A phenylalanine set in a loop rich in acidic residues is the landmark of this site on the target, a DUF7674 domain-containing protein from Pseudomonadota. Nearby helices add a largely nonpolar surface. The binder is a nanobody, and every structure and binding effect described here comes from calculation, not experiment.

Target sequence: MSTNHQDDLLAELVKIFPEFRAVWEEENEDEEFRSSSLHSVYMSFLPFVAVAHPTQKQWQLLADHLSEAVASGADRENAADTCFLEHLHQVRLNKILRPLLSKAALAYVRV

Starting nanobody: DVQLVESGGGLVQPGGSLRLSCAASGRTFSNLVMGWFRQAPGKEREFVVAILGVPIIKDAVSLEGRFTISRDNAKNTVYLQINSLRPEDTAVYYCASGSLRYFLSIGRLSSVRYWGQGTLVTVSS

This is the structural model for those sequences.
């Protein structure tokens, strides 16, 4: 059995949002648009959250996940920043998440 | 796969309005980035507007507030309302959809996964 960083991240996000697994599978059905990276998981996840109508518990769990990814550093931090946190304003999620994030994660969120 | 079928094109006078419709089938509609492109005679196909939860409005064509996109997830349909039509709006209008992953690039032709056949809008006095 082969595991990569993408699968671990996907499992973490699906634990918070079970419906994302089907969305991820649909996103990778077409070979032309298929991708396999931490960045691609976050890039598919961000617009999904924008239309998913998260509960307050899901918002808090997501904020905790993002704050931990930033605290972990390296590839986890880079992906969480470049493919999620810095784009929150483009899907109108910045106002909801800003008060829930750690100070370190908040530093990546544009206004 | 997704199929997109446009309707609502036609001949209108300058200053008039049209509402274009695009019916989608084949996948969960709410998980698609939906948008409109247009192609005037002799010109390249160009981005007009897109929607994901809220409108994703890109520059150039849709500025001036004349183009409004909306979607009805219950009917699997996206709409383009075009007001204050001008002769330069004459074009074939294409419904388009792209993957969620590349939603920030939806205005690029290469980011479109599915195209409709197009509906012709002619603006003539």
């Amino acid at each position: 059995m082969s595991t990569n960083h993408q699968d671990d991240l996907l499992a973490e996000l699906v634990k918070i949002f079970p419906e994302f697994r089907a969305v991820w599978e649909e996103e990778n059905e077409d070979e032309e648009f298929r991708s396999s990276s931490l960045h691609s998981v976050y890039m598919s996840f961000l617009p999904f959250v924008a239309v998913a109508h998260p509960t307050q518990k899901q918002w808090q769990l997501l904020a905790d996940h993002l704050s931990e990814a930033v605290a972990s550093g390296a590839d986890r931090e880079n992906a969480a920043d470049t493919c999620f946190l810095e784009h929150l304003h483009q899907v109108r999620l910045n106002k909801i998440l800003r008060p829930l994030l750690s100070k370190a994660a908040l530093a990546y969120v544009r206004v | 796969d997704v199929q997109l079928v446009e309707s609502g094109g036609g001949l209108v006078q300058p200053g008039g309005s049209l509402r274009l419709s695009c019916a989608a089938s084949g996948r969960t509609f709410s998980n698609l980035v939906m948008g409109w492109f247009r192609q005037a005679p002799g010109k390249e196909r160009e981005f007009v507007v897109a929607i994901l939860g809220v409108p994703i409005i890109k520059d150039a064509v849709s500025l001036e507030g004349r183009f409004t996109i909306s979607r009805d997830n219950a009917k699997n349909t996206v709409y383009l309302q075009i007001n204050s039509l001008r002769p330069e709006d004459t074009a074939v209008y294409y419904c388009a959809s792209g993957s969620l992953r590349y939603f920030l690039s939806i205005g690029r032709l290469s980011s479109v996964r599915y195209w409709g056949q197009g509906t012709l809008v002619t603006v003539s006095s």

Residues are numbered sequentially along each chain, not by an antibody scheme. At the outset, the nanobody's CDR3 rests Tyr102 and Arg113 against that phenylalanine, target Phe33, while its Arg101 reaches between loop and helices. CDR1 meets target Glu26 and Glu29, and CDR2 lies on target Pro47 and Val51. Each step mutates the current lead, the best design so far.

Step 1 makes L52P and G53N in CDR2, and the pair is predicted to impair binding severely. Leu52 had covered target Pro47 and Val51, while Gly53 only grazed Val51. The variant cannot be placed reliably on the target, so its contacts are unknown. Adding a proline while removing a flexible glycine may distort the loop.

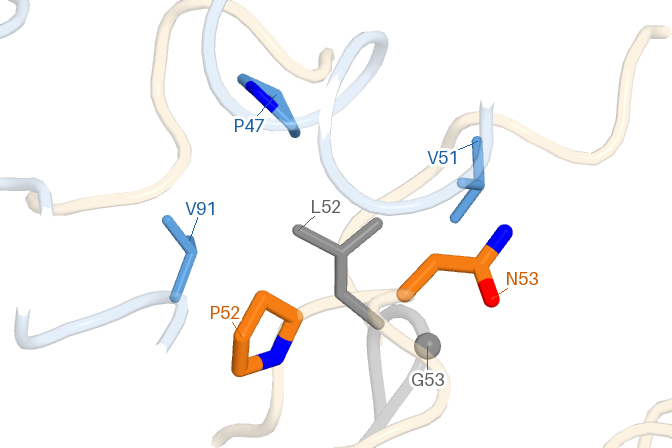
L52P and G53N near target Pro47, Val51 and Val91, with old side chains in gray, new ones in orange and target residues in blue. Here and below, any dashes link polar atoms that lie close in one sampled model; some don't hold up in repeat predictions, and the text doesn't count them.

Step 2, L104V with R113K in CDR3, scores far below the starting design. Leu104 had nestled against target Met43, His87 and Gln90, and Arg113 had formed a salt bridge with target Asp30. Again, no trustworthy complex emerges. Both mutations look conservative, but valine has less reach than leucine, and lysine lacks arginine's flat guanidinium group.

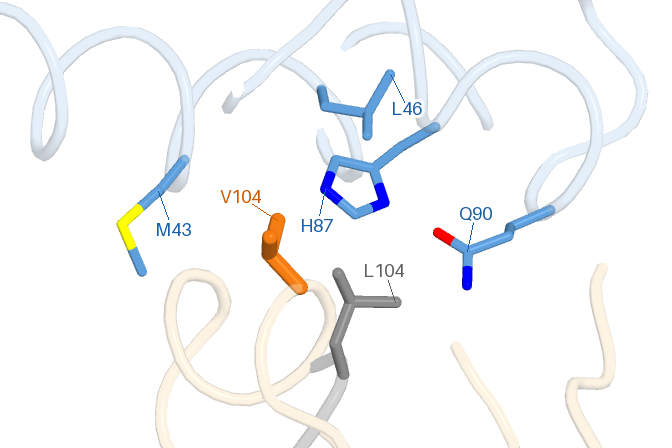
L104V beside target Met43, Leu46, His87 and Gln90.

In step 3, the CDR3 mutations S99Y and F103W are predicted to boost binding greatly. Ser99 hardly reached target Glu27, whereas tyrosine lies against Glu27, Asp30 and Phe33 and hydrogen-bonds to Asp30. Trp103 keeps the old contacts with target Met43, Leu46, Pro47 and Val91 and adds His87 and Gln90. Nearby, the binder's Arg101 gains a salt bridge to target Glu27. Both larger side chains plausibly fill unused space, though their contributions cannot be separated. This variant becomes the current lead.

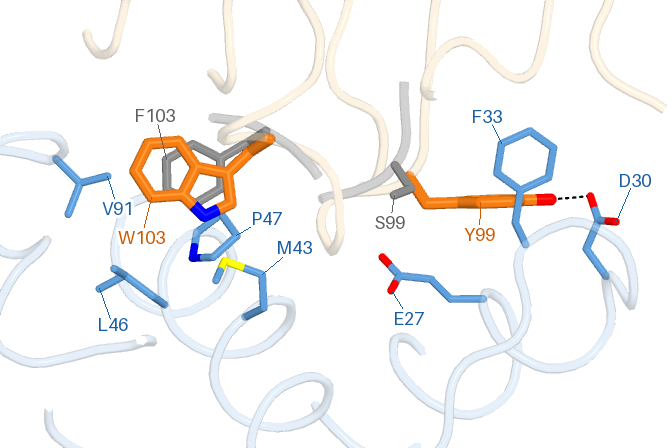
S99Y and F103W among target Glu27, Asp30, Phe33, Met43, Leu46, Pro47 and Val91.

Step 4 combines T28S in CDR1 with Y99M and scores below the current lead. Ser28 merely brushes target Glu26, where threonine had no stable contact. Met99 still touches target Glu27 and Phe33 but lets go of Asp30, suggesting that nonpolar bulk cannot fully replace a ring bearing a hydroxyl.

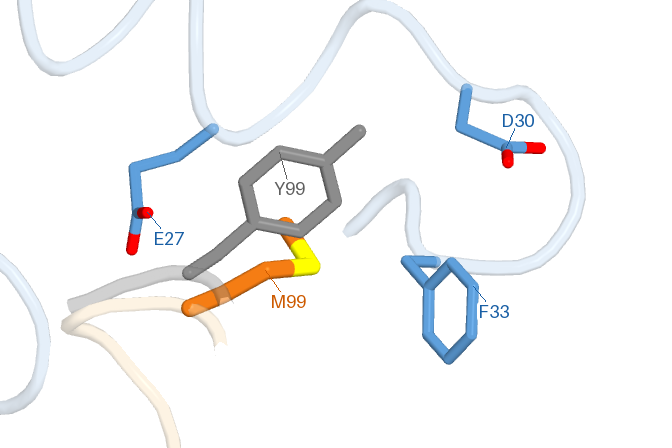
Y99M with target Glu27, Asp30 and Phe33.

R27N and L104Q, in step 5, are predicted to diminish binding sharply. The binder's Arg27 had a salt bridge to target Glu26, and the shorter, neutral asparagine finds no lasting partner. Gln104 trades leucine's packing against target Met43 and His87 for hydrogen bonds to His87 and Gln90. Such bonds may not repay the cost of taking a polar group out of water.

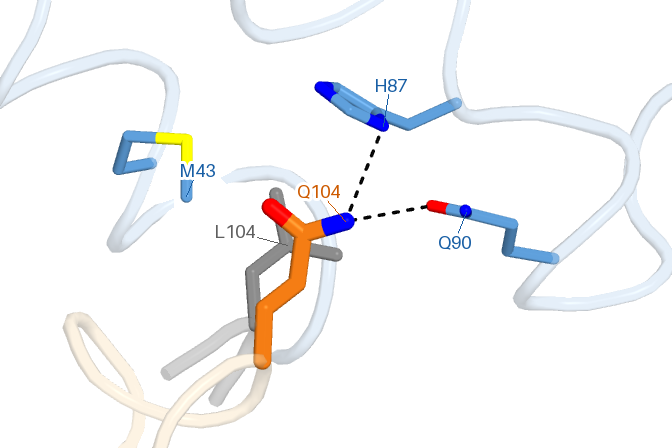
L104Q beside target Met43, His87 and Gln90.

Step 6 introduces Y102L and R113P, which are predicted to impair binding. Tyr102 had leaned on target Phe33 and hydrogen-bonded to its backbone, and leucine does neither. Pro113 retains contact with Phe33 but cannot pair with target Asp30. New hydrogen bonds from CDR1 to target Glu26 apparently fall short of compensating.

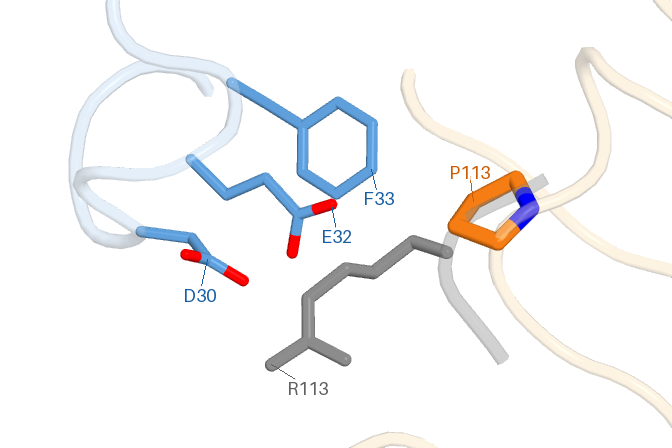
R113P near target Asp30, Glu32 and Phe33.

With G53M and R113G, step 7 scores far below the current lead. Met53 makes fuller contact with target Val51, but Gly113 gives up both Asp30 and Phe33 on the target. The binder's Tyr99 also loses Asp30, hinting that Arg113 helps hold this part of the interface together.

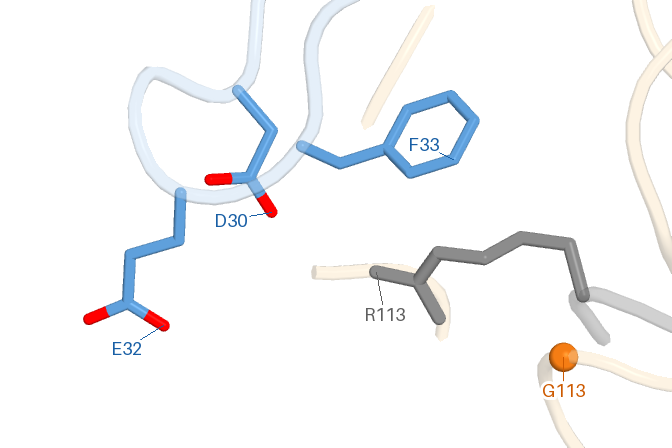
R113G with target Asp30, Glu32 and Phe33.

Step 8 pairs I56Y in CDR2 with L100F in CDR3 and is predicted to improve binding. Tyr56 touches target Val91, as isoleucine did. Phe100 preserves the backbone hydrogen bond to target Glu27 and the packing against Pro47 and Phe48, and now extends to Val51. A broad ring seems well suited to this nonpolar helix face, although either mutation could supply the gain. Both are carried forward.

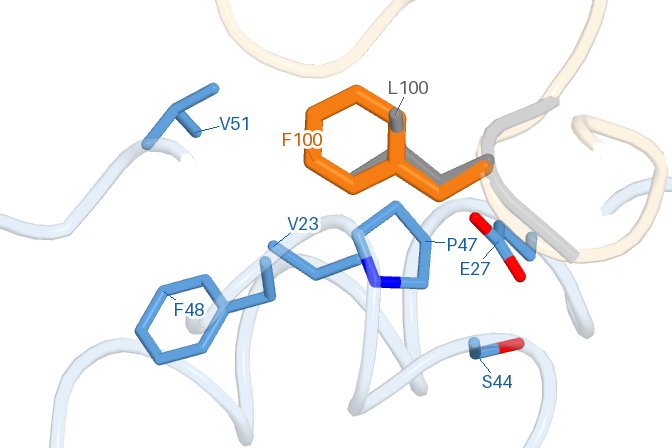
L100F among target Val23, Glu27, Pro47, Phe48 and Val51.

In step 9, L52F and R113Y are predicted to diminish binding. Phe52 keeps leucine's contact with target Pro47 and adds Val91. Tyr113 stays against target Phe33 but loses Asp30. An aromatic ring can imitate arginine's flat shape but not its charge, which may be the missing ingredient.

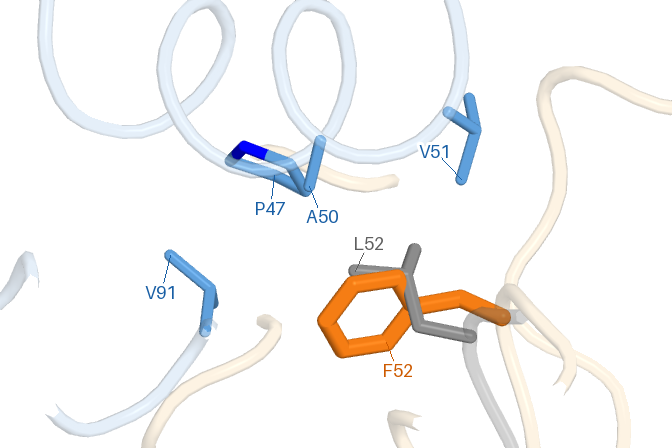
L52F near target Pro47, Ala50, Val51 and Val91.

Step 10 makes P55S and Y56F in CDR2, and the result scores above the current lead. Serine loosens the contact that Pro55 had with target Arg92. Phe56, however, spreads over target Ala50, Val51, Val91 and Arg92, where tyrosine met only Val91. Losing the hydroxyl, the rigid proline or both may let the ring settle closer. Elsewhere, the binder's Asn31 gains a hydrogen bond to target Glu26 and its Phe100 reaches target Val23, though some other CDR3 contacts lapse. The current lead now includes both mutations.

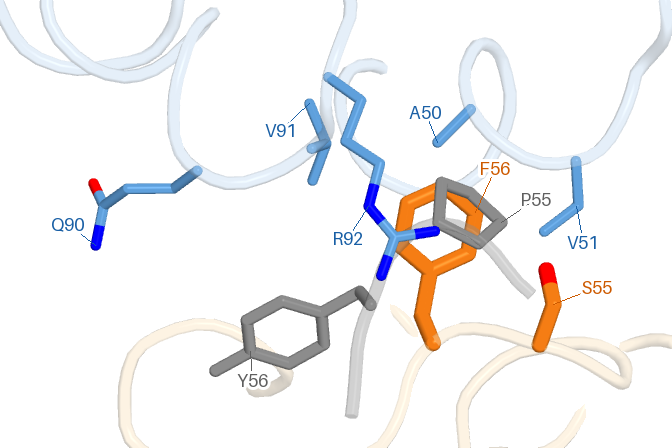
P55S and Y56F beside target Ala50, Val51, Val91 and Arg92.

R27H and Y99W, in step 11, are predicted to impair binding. The binder's Arg27 had hydrogen-bonded to the backbone of target Glu26, which histidine only skims. Trp99 covers target Glu27 and Phe33 but misses Asp30, so a larger ring does not appear to substitute for a well-placed hydroxyl.

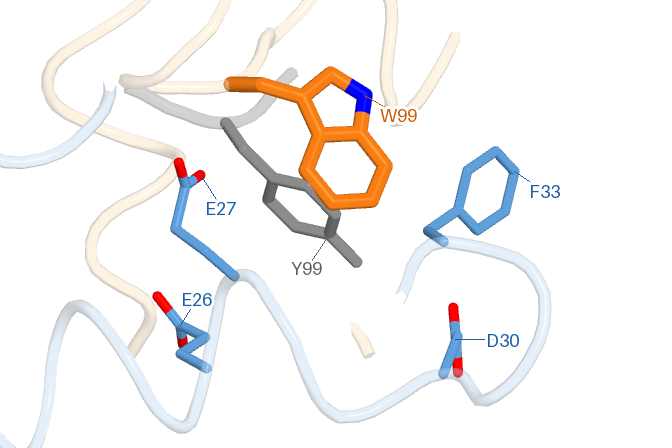
Y99W with target Glu26, Glu27, Asp30 and Phe33.

Step 12, S55G with F100V, scores far below the current lead. Gly55 turns serine's faint contact with target Arg92 into a backbone hydrogen bond. Val100 keeps its own backbone bond to target Glu27 but loses the ring's packing against Val23, Pro47, Phe48 and Val51. Valine is hydrophobic, yet probably too short to span this patch.

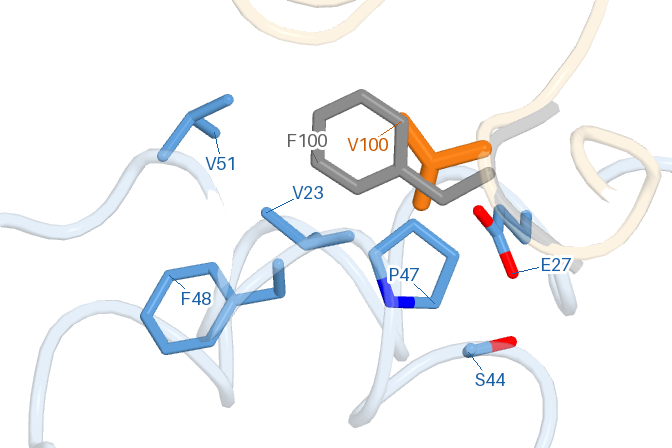
F100V among target Val23, Glu27, Pro47, Phe48 and Val51.

Step 13 brings R101S and V112L to CDR3 and is predicted to diminish binding. Arg101 had packed against target Trp24, formed a salt bridge with Glu27 and hydrogen-bonded to Asn28, Ser44 and the Phe33 backbone. Serine manages a hydrogen bond to Glu27 and contact with Met43 and Ser44, but lacks the length and charge for that network. Leu112 loses valine's slight touch on target Phe33.

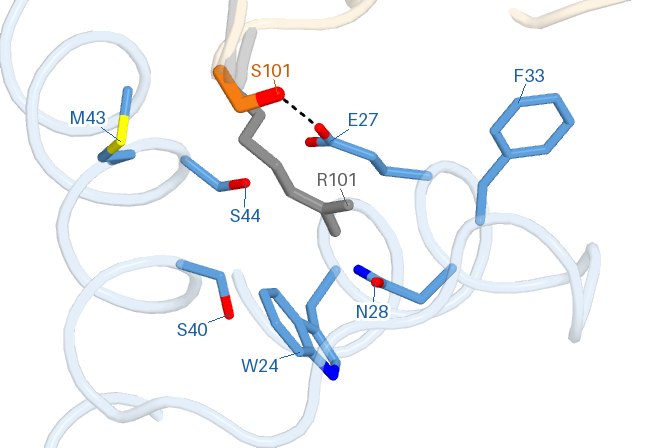
R101S surrounded by target Trp24, Glu27, Asn28, Phe33, Met43 and Ser44.

In step 14, S55G returns alongside Y114K, and the variant scores below the current lead. Gly55 again bonds through its backbone to target Arg92. Tyr114 had grazed target Asp30, but lysine finds no steady partner despite its complementary charge. The binder's Asp1 also comes close to target Glu29, a possible source of repulsion.

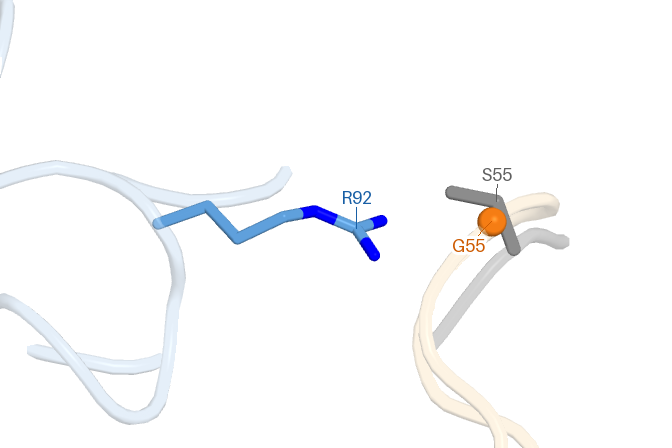
S55G next to target Arg92.

Step 15 tries N31D and L52R, which are predicted to impair binding heavily. Asn31 had touched target Val23 and hydrogen-bonded to Glu26, while Leu52 lay on target Pro47 and Val51. The new arrangement is too uncertain to read contacts from. In the earlier pose, aspartate would face another acid and arginine would bring charge onto a nonpolar surface, both likely costs.

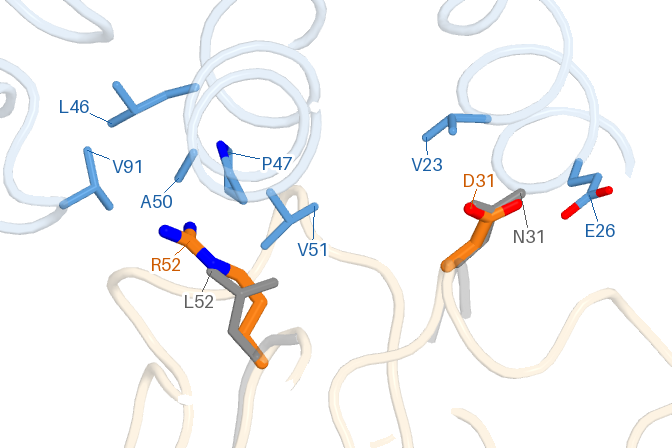
N31D and L52R, laid onto the earlier design's pose, near target Val23, Glu26, Pro47 and Val51.

S55D and Y99I, in step 16, leave predicted binding essentially unchanged. Where serine barely met target Arg92, Asp55 forms a salt bridge and a backbone hydrogen bond. Ile99 holds target Glu27 and Phe33 but loses Asp30. A gain at one position may cancel a loss at the other, and the current lead stays as it is.

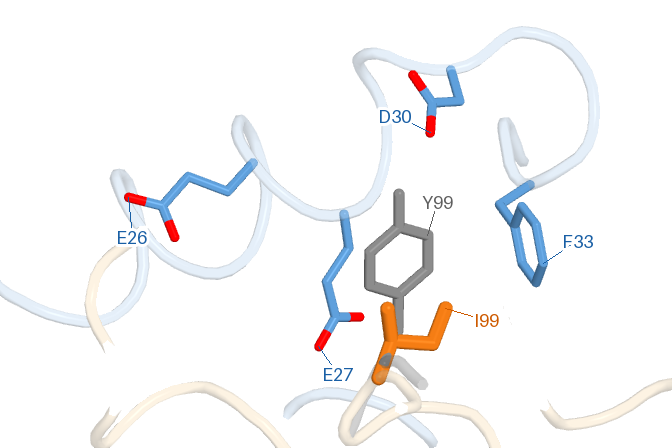
Y99I beside target Glu26, Glu27, Asp30 and Phe33.

Step 17 combines L52W with Y99H and scores far below the current lead. Despite its size, Trp52 keeps only target Pro47 and loses Val51. His99 retains target Glu27 but neither Asp30 nor Phe33. One ring may be too bulky for its place and the other too short.

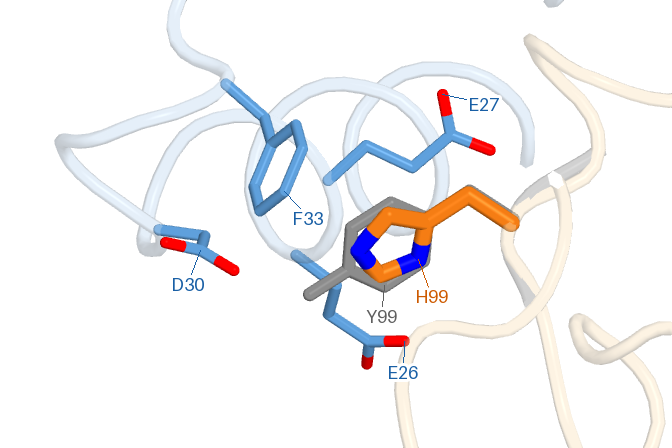
Y99H near target Glu26, Glu27, Asp30 and Phe33.

In step 18, T28D and Y99A are predicted to diminish binding greatly. In the current lead, the binder's Thr28 hydrogen-bonds to target Glu26, and aspartate loses that contact, perhaps through charge repulsion. Ala99 touches only target Glu27, giving up tyrosine's hold on Asp30 and Phe33.

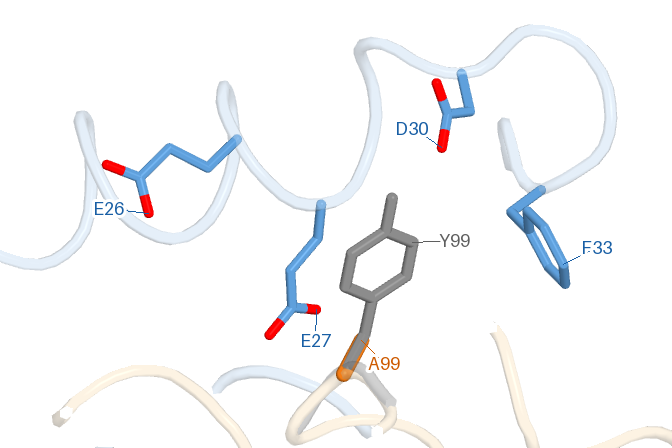
Y99A with target Glu26, Glu27, Asp30 and Phe33.

The best design overall is the one from step 10, which differs from the start by P55S, I56F, S99Y, L100F and F103W. It scores far above the starting nanobody, and its interface is predicted with confidence.

Final nanobody: DVQLVESGGGLVQPGGSLRLSCAASGRTFSNLVMGWFRQAPGKEREFVVAILGVSFIKDAVSLEGRFTISRDNAKNTVYLQINSLRPEDTAVYYCASGYFRYWLSIGRLSSVRYWGQGTLVTVSS

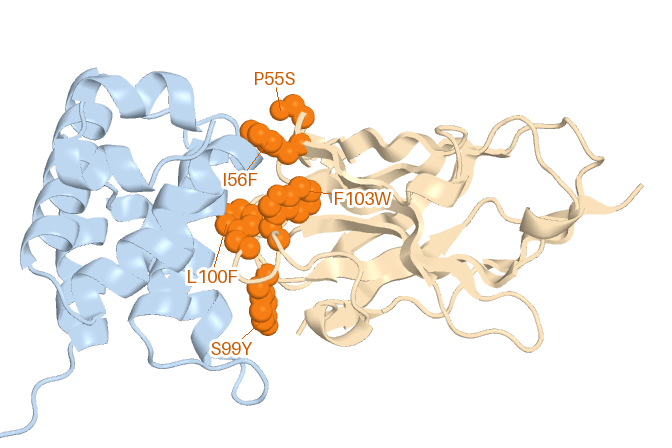
The whole final complex, with the target in pale blue, the binder in pale orange and side chains that differ from the start as orange spheres.

Because mutations came in pairs, the preferences of single positions remain inferences. Along the target's acidic stretch, the predictions favor side chains that combine packing with polar bonds: the binder's Tyr99 and Arg113 each engage target Asp30 and Phe33, and its Arg101 links target Glu27, Asn28 and Ser44. In CDR1, Arg27, Thr28 and Asn31 offer hydrogen bonds to target Glu26.

On the nonpolar surface around target Pro47, Val51 and Val91, the predictions favor aromatic rings at binder positions 56, 100 and 103, flanked by leucines at 52 and 104. Position 55 seems more tolerant, and an acid there can pair with target Arg92. They argue against acids facing target Glu26, shorter side chains at 100 or 101, proline, charge or extra bulk at 52, and replacements at 99 or 113 that surrender the grip on target Asp30.